A binder for this bacterial YdhG-like domain-containing protein must match a chemically mixed surface, where tyrosine-rich strands lie beside loops bearing charged side chains and exposed backbone. Covering nonpolar atoms is generally favorable, but any polar group that loses its water needs a new partner. All structures and binding outcomes described here are computational predictions, and none comes from an assay.

The target has the sequence: MAKKENKTKPTAVAPADFLAAVEDEKKRADGQWLMDTMQEITGEPPKMWGPSIIGFGTYHYVYESGREGDTMITGFSPRKAAHSIYLISGVEREADLLARLGKYKTGKSCLYIKRLSDVDTEVLKKLIKASVEKVKNKDIKY

The starting design, an 88-residue helical minibinder and the initial lead, is: SLEELKKDEKKIDKIFKNLANAKTRKEVIEQAEKFIEVLRNSKFKLPDIHFRHIAFWMILDGVDEEATDDDLIIEIDQKLLKAFNEKQ

With isoleucine in place of Arg52, the complex is predicted to be less tight than with the current lead. On binder helix 3, either residue rests against target Tyr63, and isoleucine removes a positive charge near target Arg67. Its branching close to the backbone may suit the helix poorly enough to outweigh that relief.

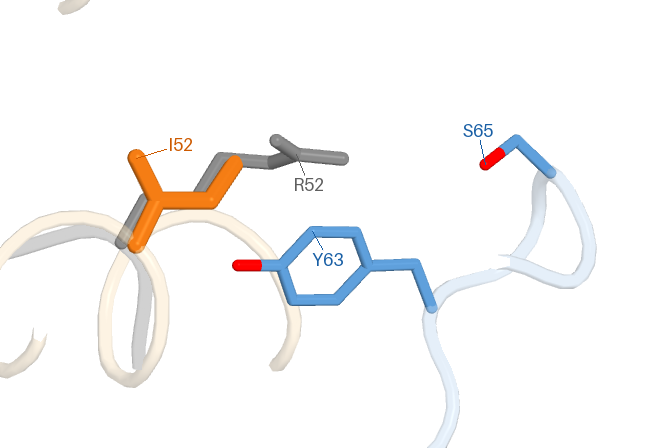
Isoleucine (orange) in place of Arg52 (gray), with target Tyr63 and Ser65 (blue). These views use one predicted model apiece and draw its polar contacts as dashes; only those that persist from model to model count as bonds in the text.

The variant with valine in place of Gly62 is by far the weaker predicted binder. The helix 3 glycine only grazes target Pro51, whereas valine finds no lasting partner. The binder shifts and its Asp48 leaves target Tyr63 and Glu64, suggesting little room for the added bulk.

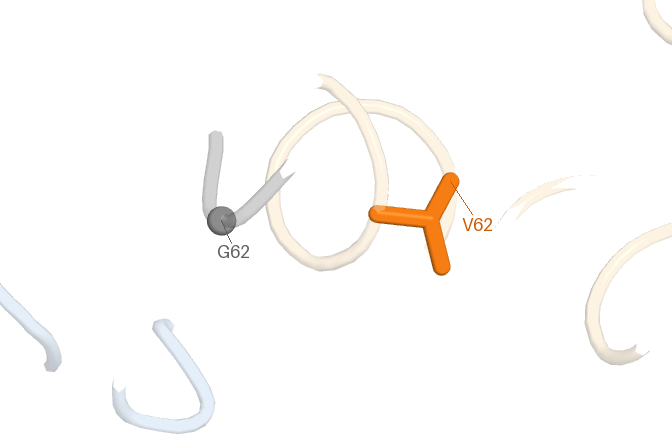
Valine in place of Gly62, with the old binder superposed on the new pose and no target residue nearby.

Put methionine in place of Arg52, and the design is expected to bind much like the current lead. Methionine keeps the contact with target Tyr63 without the charge, so neutralizing this position appears insufficient for a gain. Arginine stays.

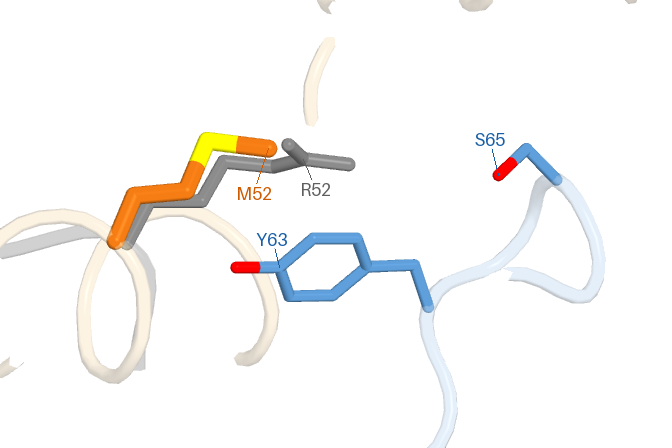
Methionine in place of Arg52, beside target Tyr63 and Ser65.

With tryptophan in place of His50 and tyrosine in place of Phe51, the modelled complex is looser. Binder His50 had hydrogen-bonded to the backbone of target Ile88, while Phe51 lay among target Tyr59, Tyr61, Tyr63, Thr71 and Ile140. In the shifted pose, the tryptophan meets target Tyr63 and the tyrosine target Lys108. Either edit could be responsible.

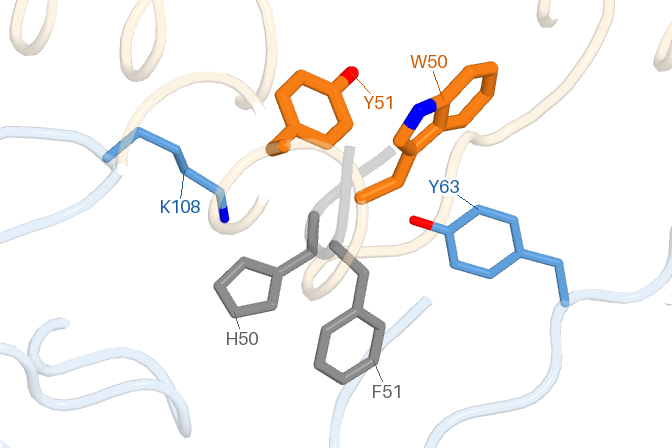
Tryptophan in place of His50 and tyrosine in place of Phe51, overlaid in the new pose with target Tyr63 and Lys108.

The variant with isoleucine in place of Met58 is predicted to be neither stronger nor weaker, and is set aside. This helix 3 position still touches target Thr8 and Trp49 but no longer Met72, so a shorter nonpolar side chain seems adequate.

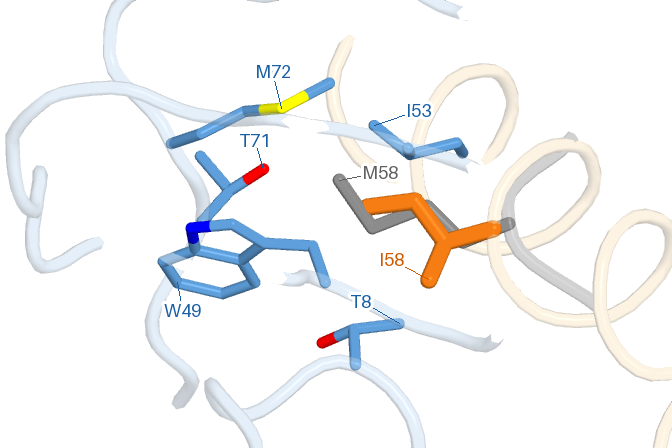
Isoleucine in place of Met58, near target Thr8, Trp49 and Met72.

Put threonine in place of Asp77 and leucine in place of Gln78, and computed binding stays about level, leaving the lead unchanged. These helix 4 positions surrender hydrogen bonds to target Tyr112 and the backbone of target Lys108 and Thr106. Contacts also rearrange elsewhere, but do not clearly explain the tolerance.

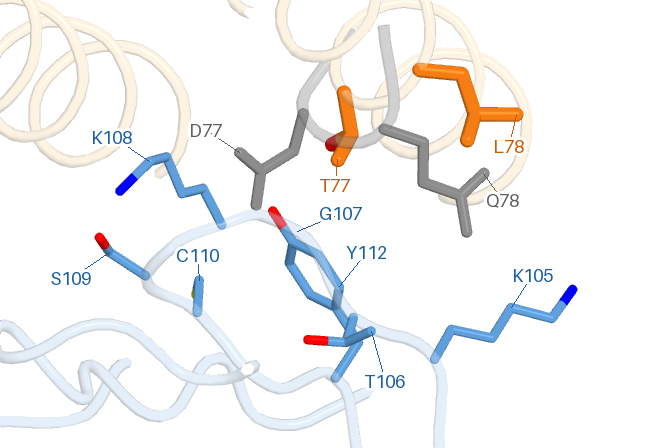
Threonine in place of Asp77 and leucine in place of Gln78, with target Thr106, Gly107, Lys108 and Tyr112.

With phenylalanine in place of Arg52 and tyrosine in place of Asp69, the predicted complex is tighter, and this variant becomes the current lead. Phenylalanine lies against target Tyr63 and Arg67, plausibly exchanging charge repulsion for a favorable contact between ring and cation. Binder Asp48 also gains hydrogen bonds to target Tyr61. The new tyrosine, in a loop, makes no persistent target contact, although neither edit can be credited alone.

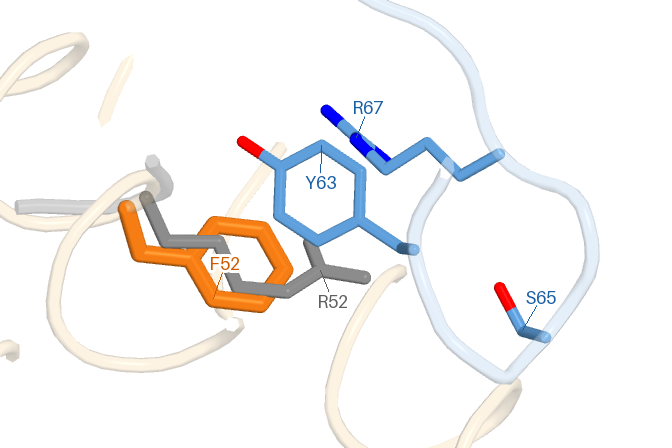
Phenylalanine in place of Arg52, with target Tyr63, Ser65 and Arg67.

Built from this lead, the variant with threonine in place of Phe51 and tyrosine in place of Phe84 is a much weaker predicted binder. Threonine reaches target Tyr61 and Tyr63 but not Tyr59, Thr71, Ile88 or Ile140. On helix 4, the tyrosine keeps target Lys108 but loses Tyr142. The underfilled aromatic pocket seems the likelier cause.

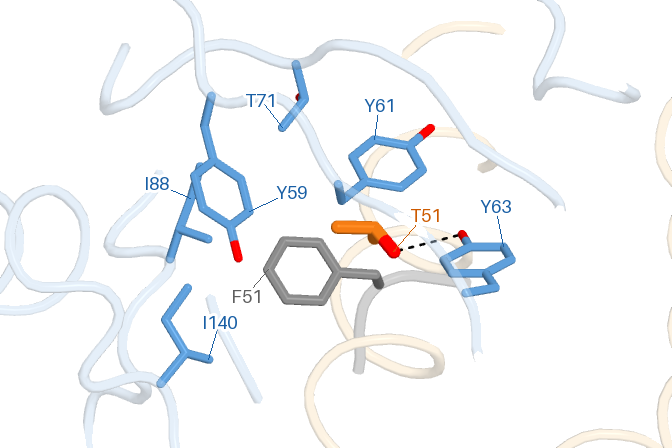
Threonine in place of Phe51, among target Tyr59, Tyr61, Tyr63, Thr71, Ile88 and Ile140.

Put aspartate in place of Phe51 and tryptophan in place of Asp64, and expected binding falls sharply. The binder moves, and aspartate retains only Tyr63 of the target pocket, while the loop tryptophan loses a marginal contact with target Arg79. A carboxylate is probably costly to bury here, though the paired edits prevent a firm assignment.

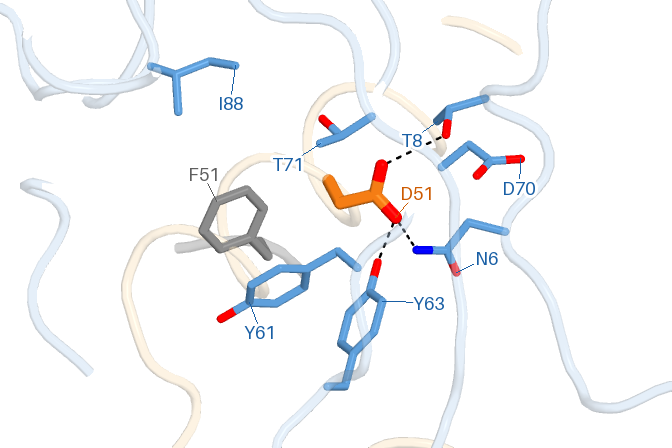
Aspartate in place of Phe51, near target Tyr61, Tyr63, Thr71 and Ile88.

With valine in place of Leu80, the modelled complex is less tight than the current lead's. Both residues merely brush target Lys108, so direct contacts do not explain the loss. Valine may support helix 4 less well.

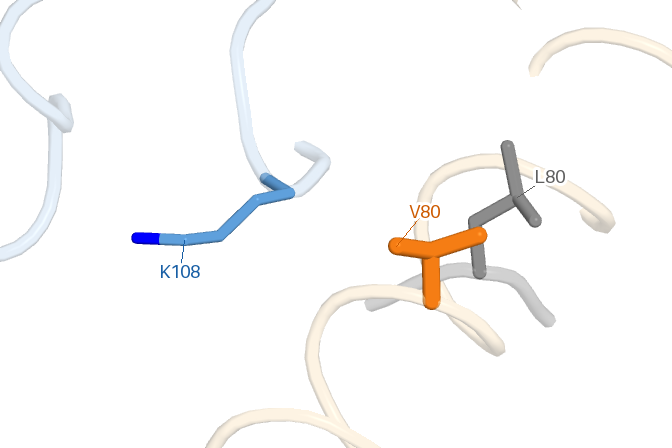
Valine in place of Leu80, beside target Lys108.

The variant with asparagine in place of Asp13 and histidine in place of Leu80 is predicted to be far weaker, and cannot be placed reliably on the target. Asparagine removes the helix 1 charge that paired with target Arg67, while histidine puts a polar ring at a largely noncontacting position. Either could contribute.

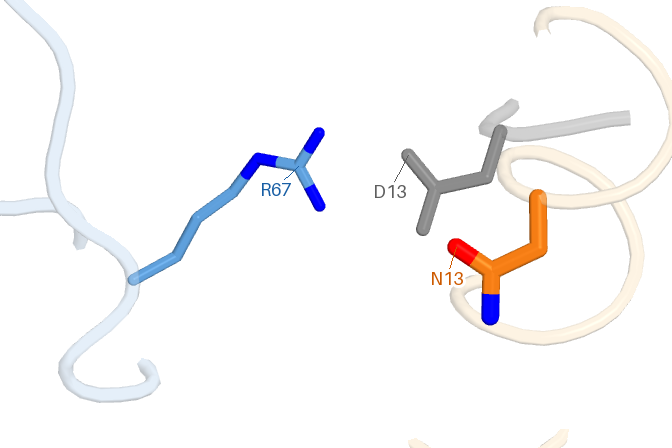
Asparagine in place of Asp13, superposed on the earlier pose beside target Arg67.

Put leucine in place of Asp48, and the design ends up a much weaker predicted binder. Leucine touches target Tyr61 and Tyr63, but the hydrogen bonds from this helix 3 position to Tyr61 and the target's Glu64 backbone disappear. Those bonds apparently matter more than any repulsion between the aspartate and that glutamate.

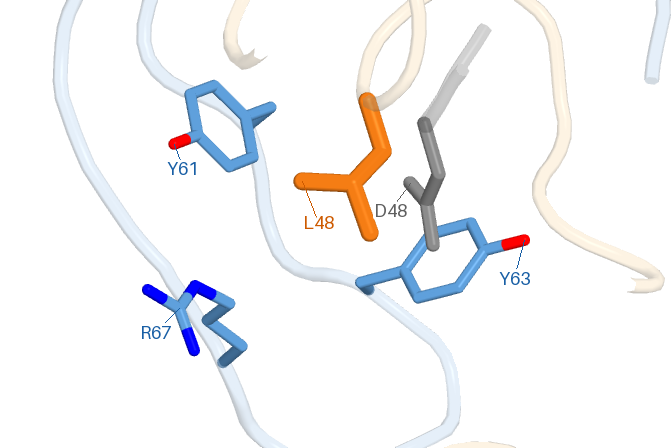
Leucine in place of Asp48, overlaid in the new pose with target Tyr61, Tyr63 and Arg67.

With lysine in place of Asp61, the computed complex is far looser. The helix 3 aspartate hydrogen-bonds to target Ser52, touches Ile53 and forms a salt bridge with Arg79. Lysine sustains none of this and the binder shifts, consistent with repulsion from the arginine.

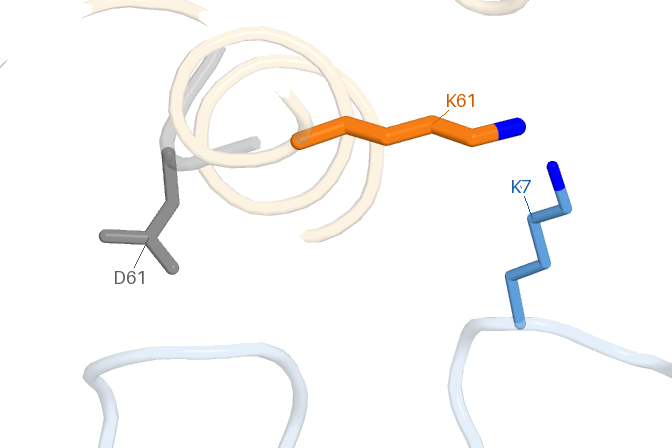
Lysine in place of Asp61, overlaid in the new pose with target Lys7.

The variant with methionine in place of Asp61 and lysine in place of Phe84 is much the weaker predicted binder, with no dependable bound arrangement. Methionine lacks the carboxylate that engaged target Ser52 and Arg79, and lysine brings like charge where a ring met target Lys108. Both are plausible liabilities.

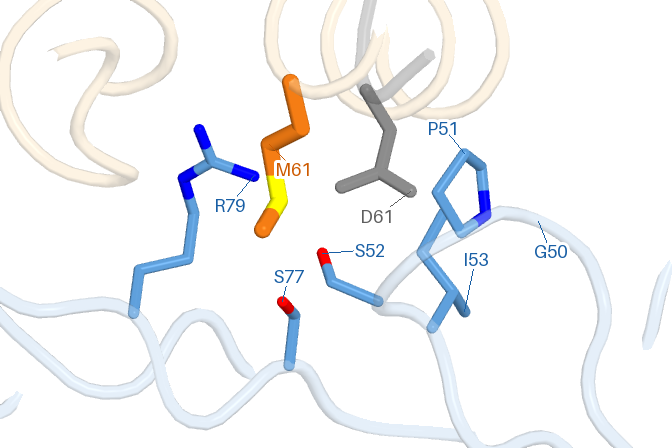
Methionine in place of Asp61, superposed on the earlier pose near target Ser52, Ile53 and Arg79.

Put methionine in place of Trp57, and the design is predicted to bind more strongly, becoming the current lead. The helix 3 tryptophan had contacted target Tyr86, Ser109, Cys110 and Tyr112. Methionine keeps Ser109 and hydrogen-bonds to Tyr86 through its own backbone. Binder Met58 now reaches target Tyr86, and binder Asp61 bonds to target Ser77, so the slimmer side chain may let its neighbors settle closer.

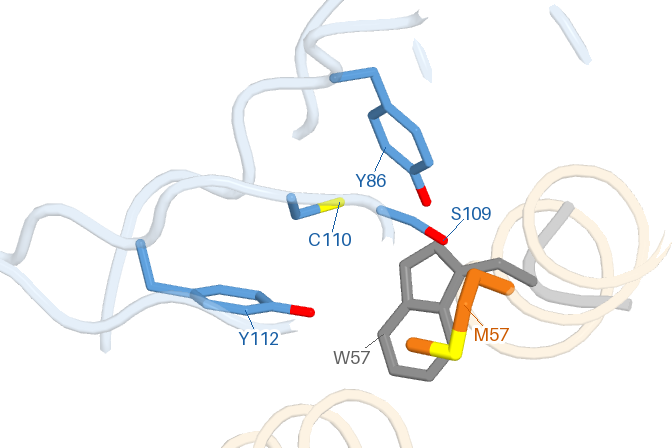
Methionine in place of Trp57, with target Tyr86, Ser109, Cys110 and Tyr112.

With glutamate in place of Phe84, the modelled complex is about as tight as before, and the edit is not retained. A salt bridge replaces the packing against target Lys108, but binder Asp61 and Asp70 lose their salt bridges to target Arg79, perhaps cancelling any benefit.

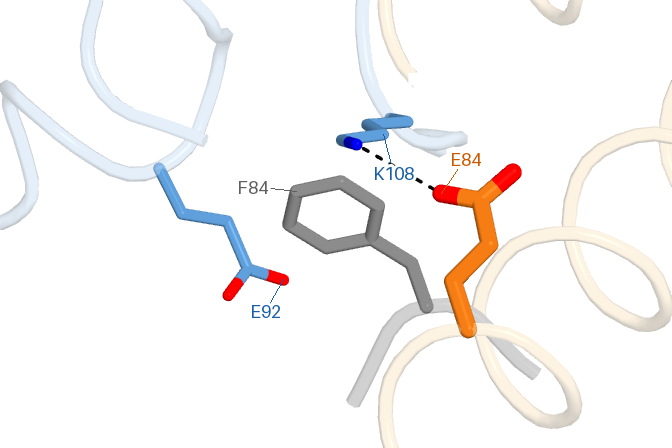
Glutamate in place of Phe84, near target Glu92 and Lys108.

The variant with arginine in place of Phe52 and aspartate in place of Tyr69 is a weaker predicted binder than the current lead. The pose changes, and arginine abandons target Tyr63 and Arg67 for a salt bridge with target Glu92, close to the like charge of Lys108. This reversal suggests that the aromatic pair remains useful alongside binder Met57, again without separating its members.

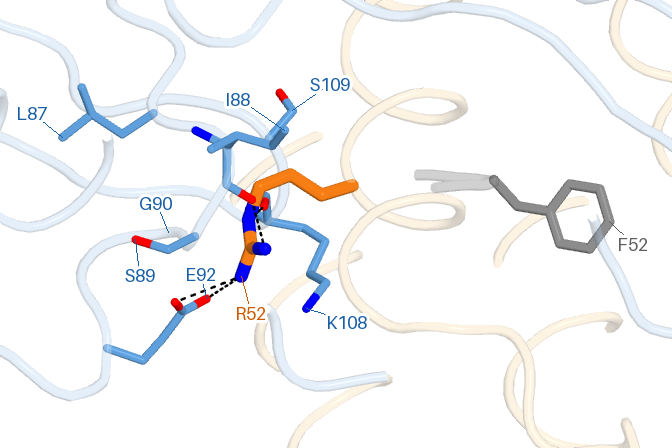
Arginine in place of Phe52, overlaid in the new pose with target Ile88, Glu92 and Lys108.

The best design overall carries phenylalanine in place of Arg52, methionine in place of Trp57 and tyrosine in place of Asp69. It is predicted to bind far better than the starting design, and its interface is modelled with confidence.

Its sequence is: SLEELKKDEKKIDKIFKNLANAKTRKEVIEQAEKFIEVLRNSKFKLPDIHFFHIAFMMILDGVDEEATYDDLIIEIDQKLLKAFNEKQ

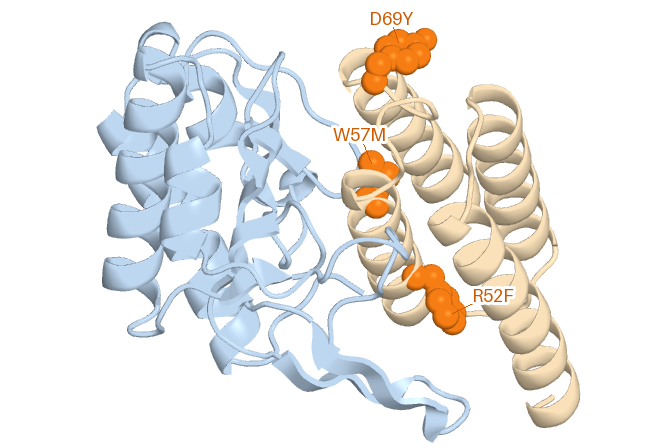
The final complex, with the target pale blue, the binder pale orange and side chains that differ from the start as orange spheres.

Against this target, the predictions favor an interface centered on binder helix 3. They favor phenylalanine at position 51 in the target's tyrosine-lined pocket, and phenylalanine at 52 against target Tyr63 and Arg67, the latter tested only together with binder Tyr69. Aspartate is preferred at 48, for hydrogen bonds to target Tyr61 and Glu64, and at 61, facing target Ser52 and Arg79. Methionine fares better than tryptophan at 57, while glycine at 62 and leucine at 80 both fare better than valine. Binder positions 58, 77, 78 and 84 tolerate some change. The predictions argue against small polar residues at 51, isoleucine at 52, added bulk at 62 and loss of the carboxylate at 48 or 61.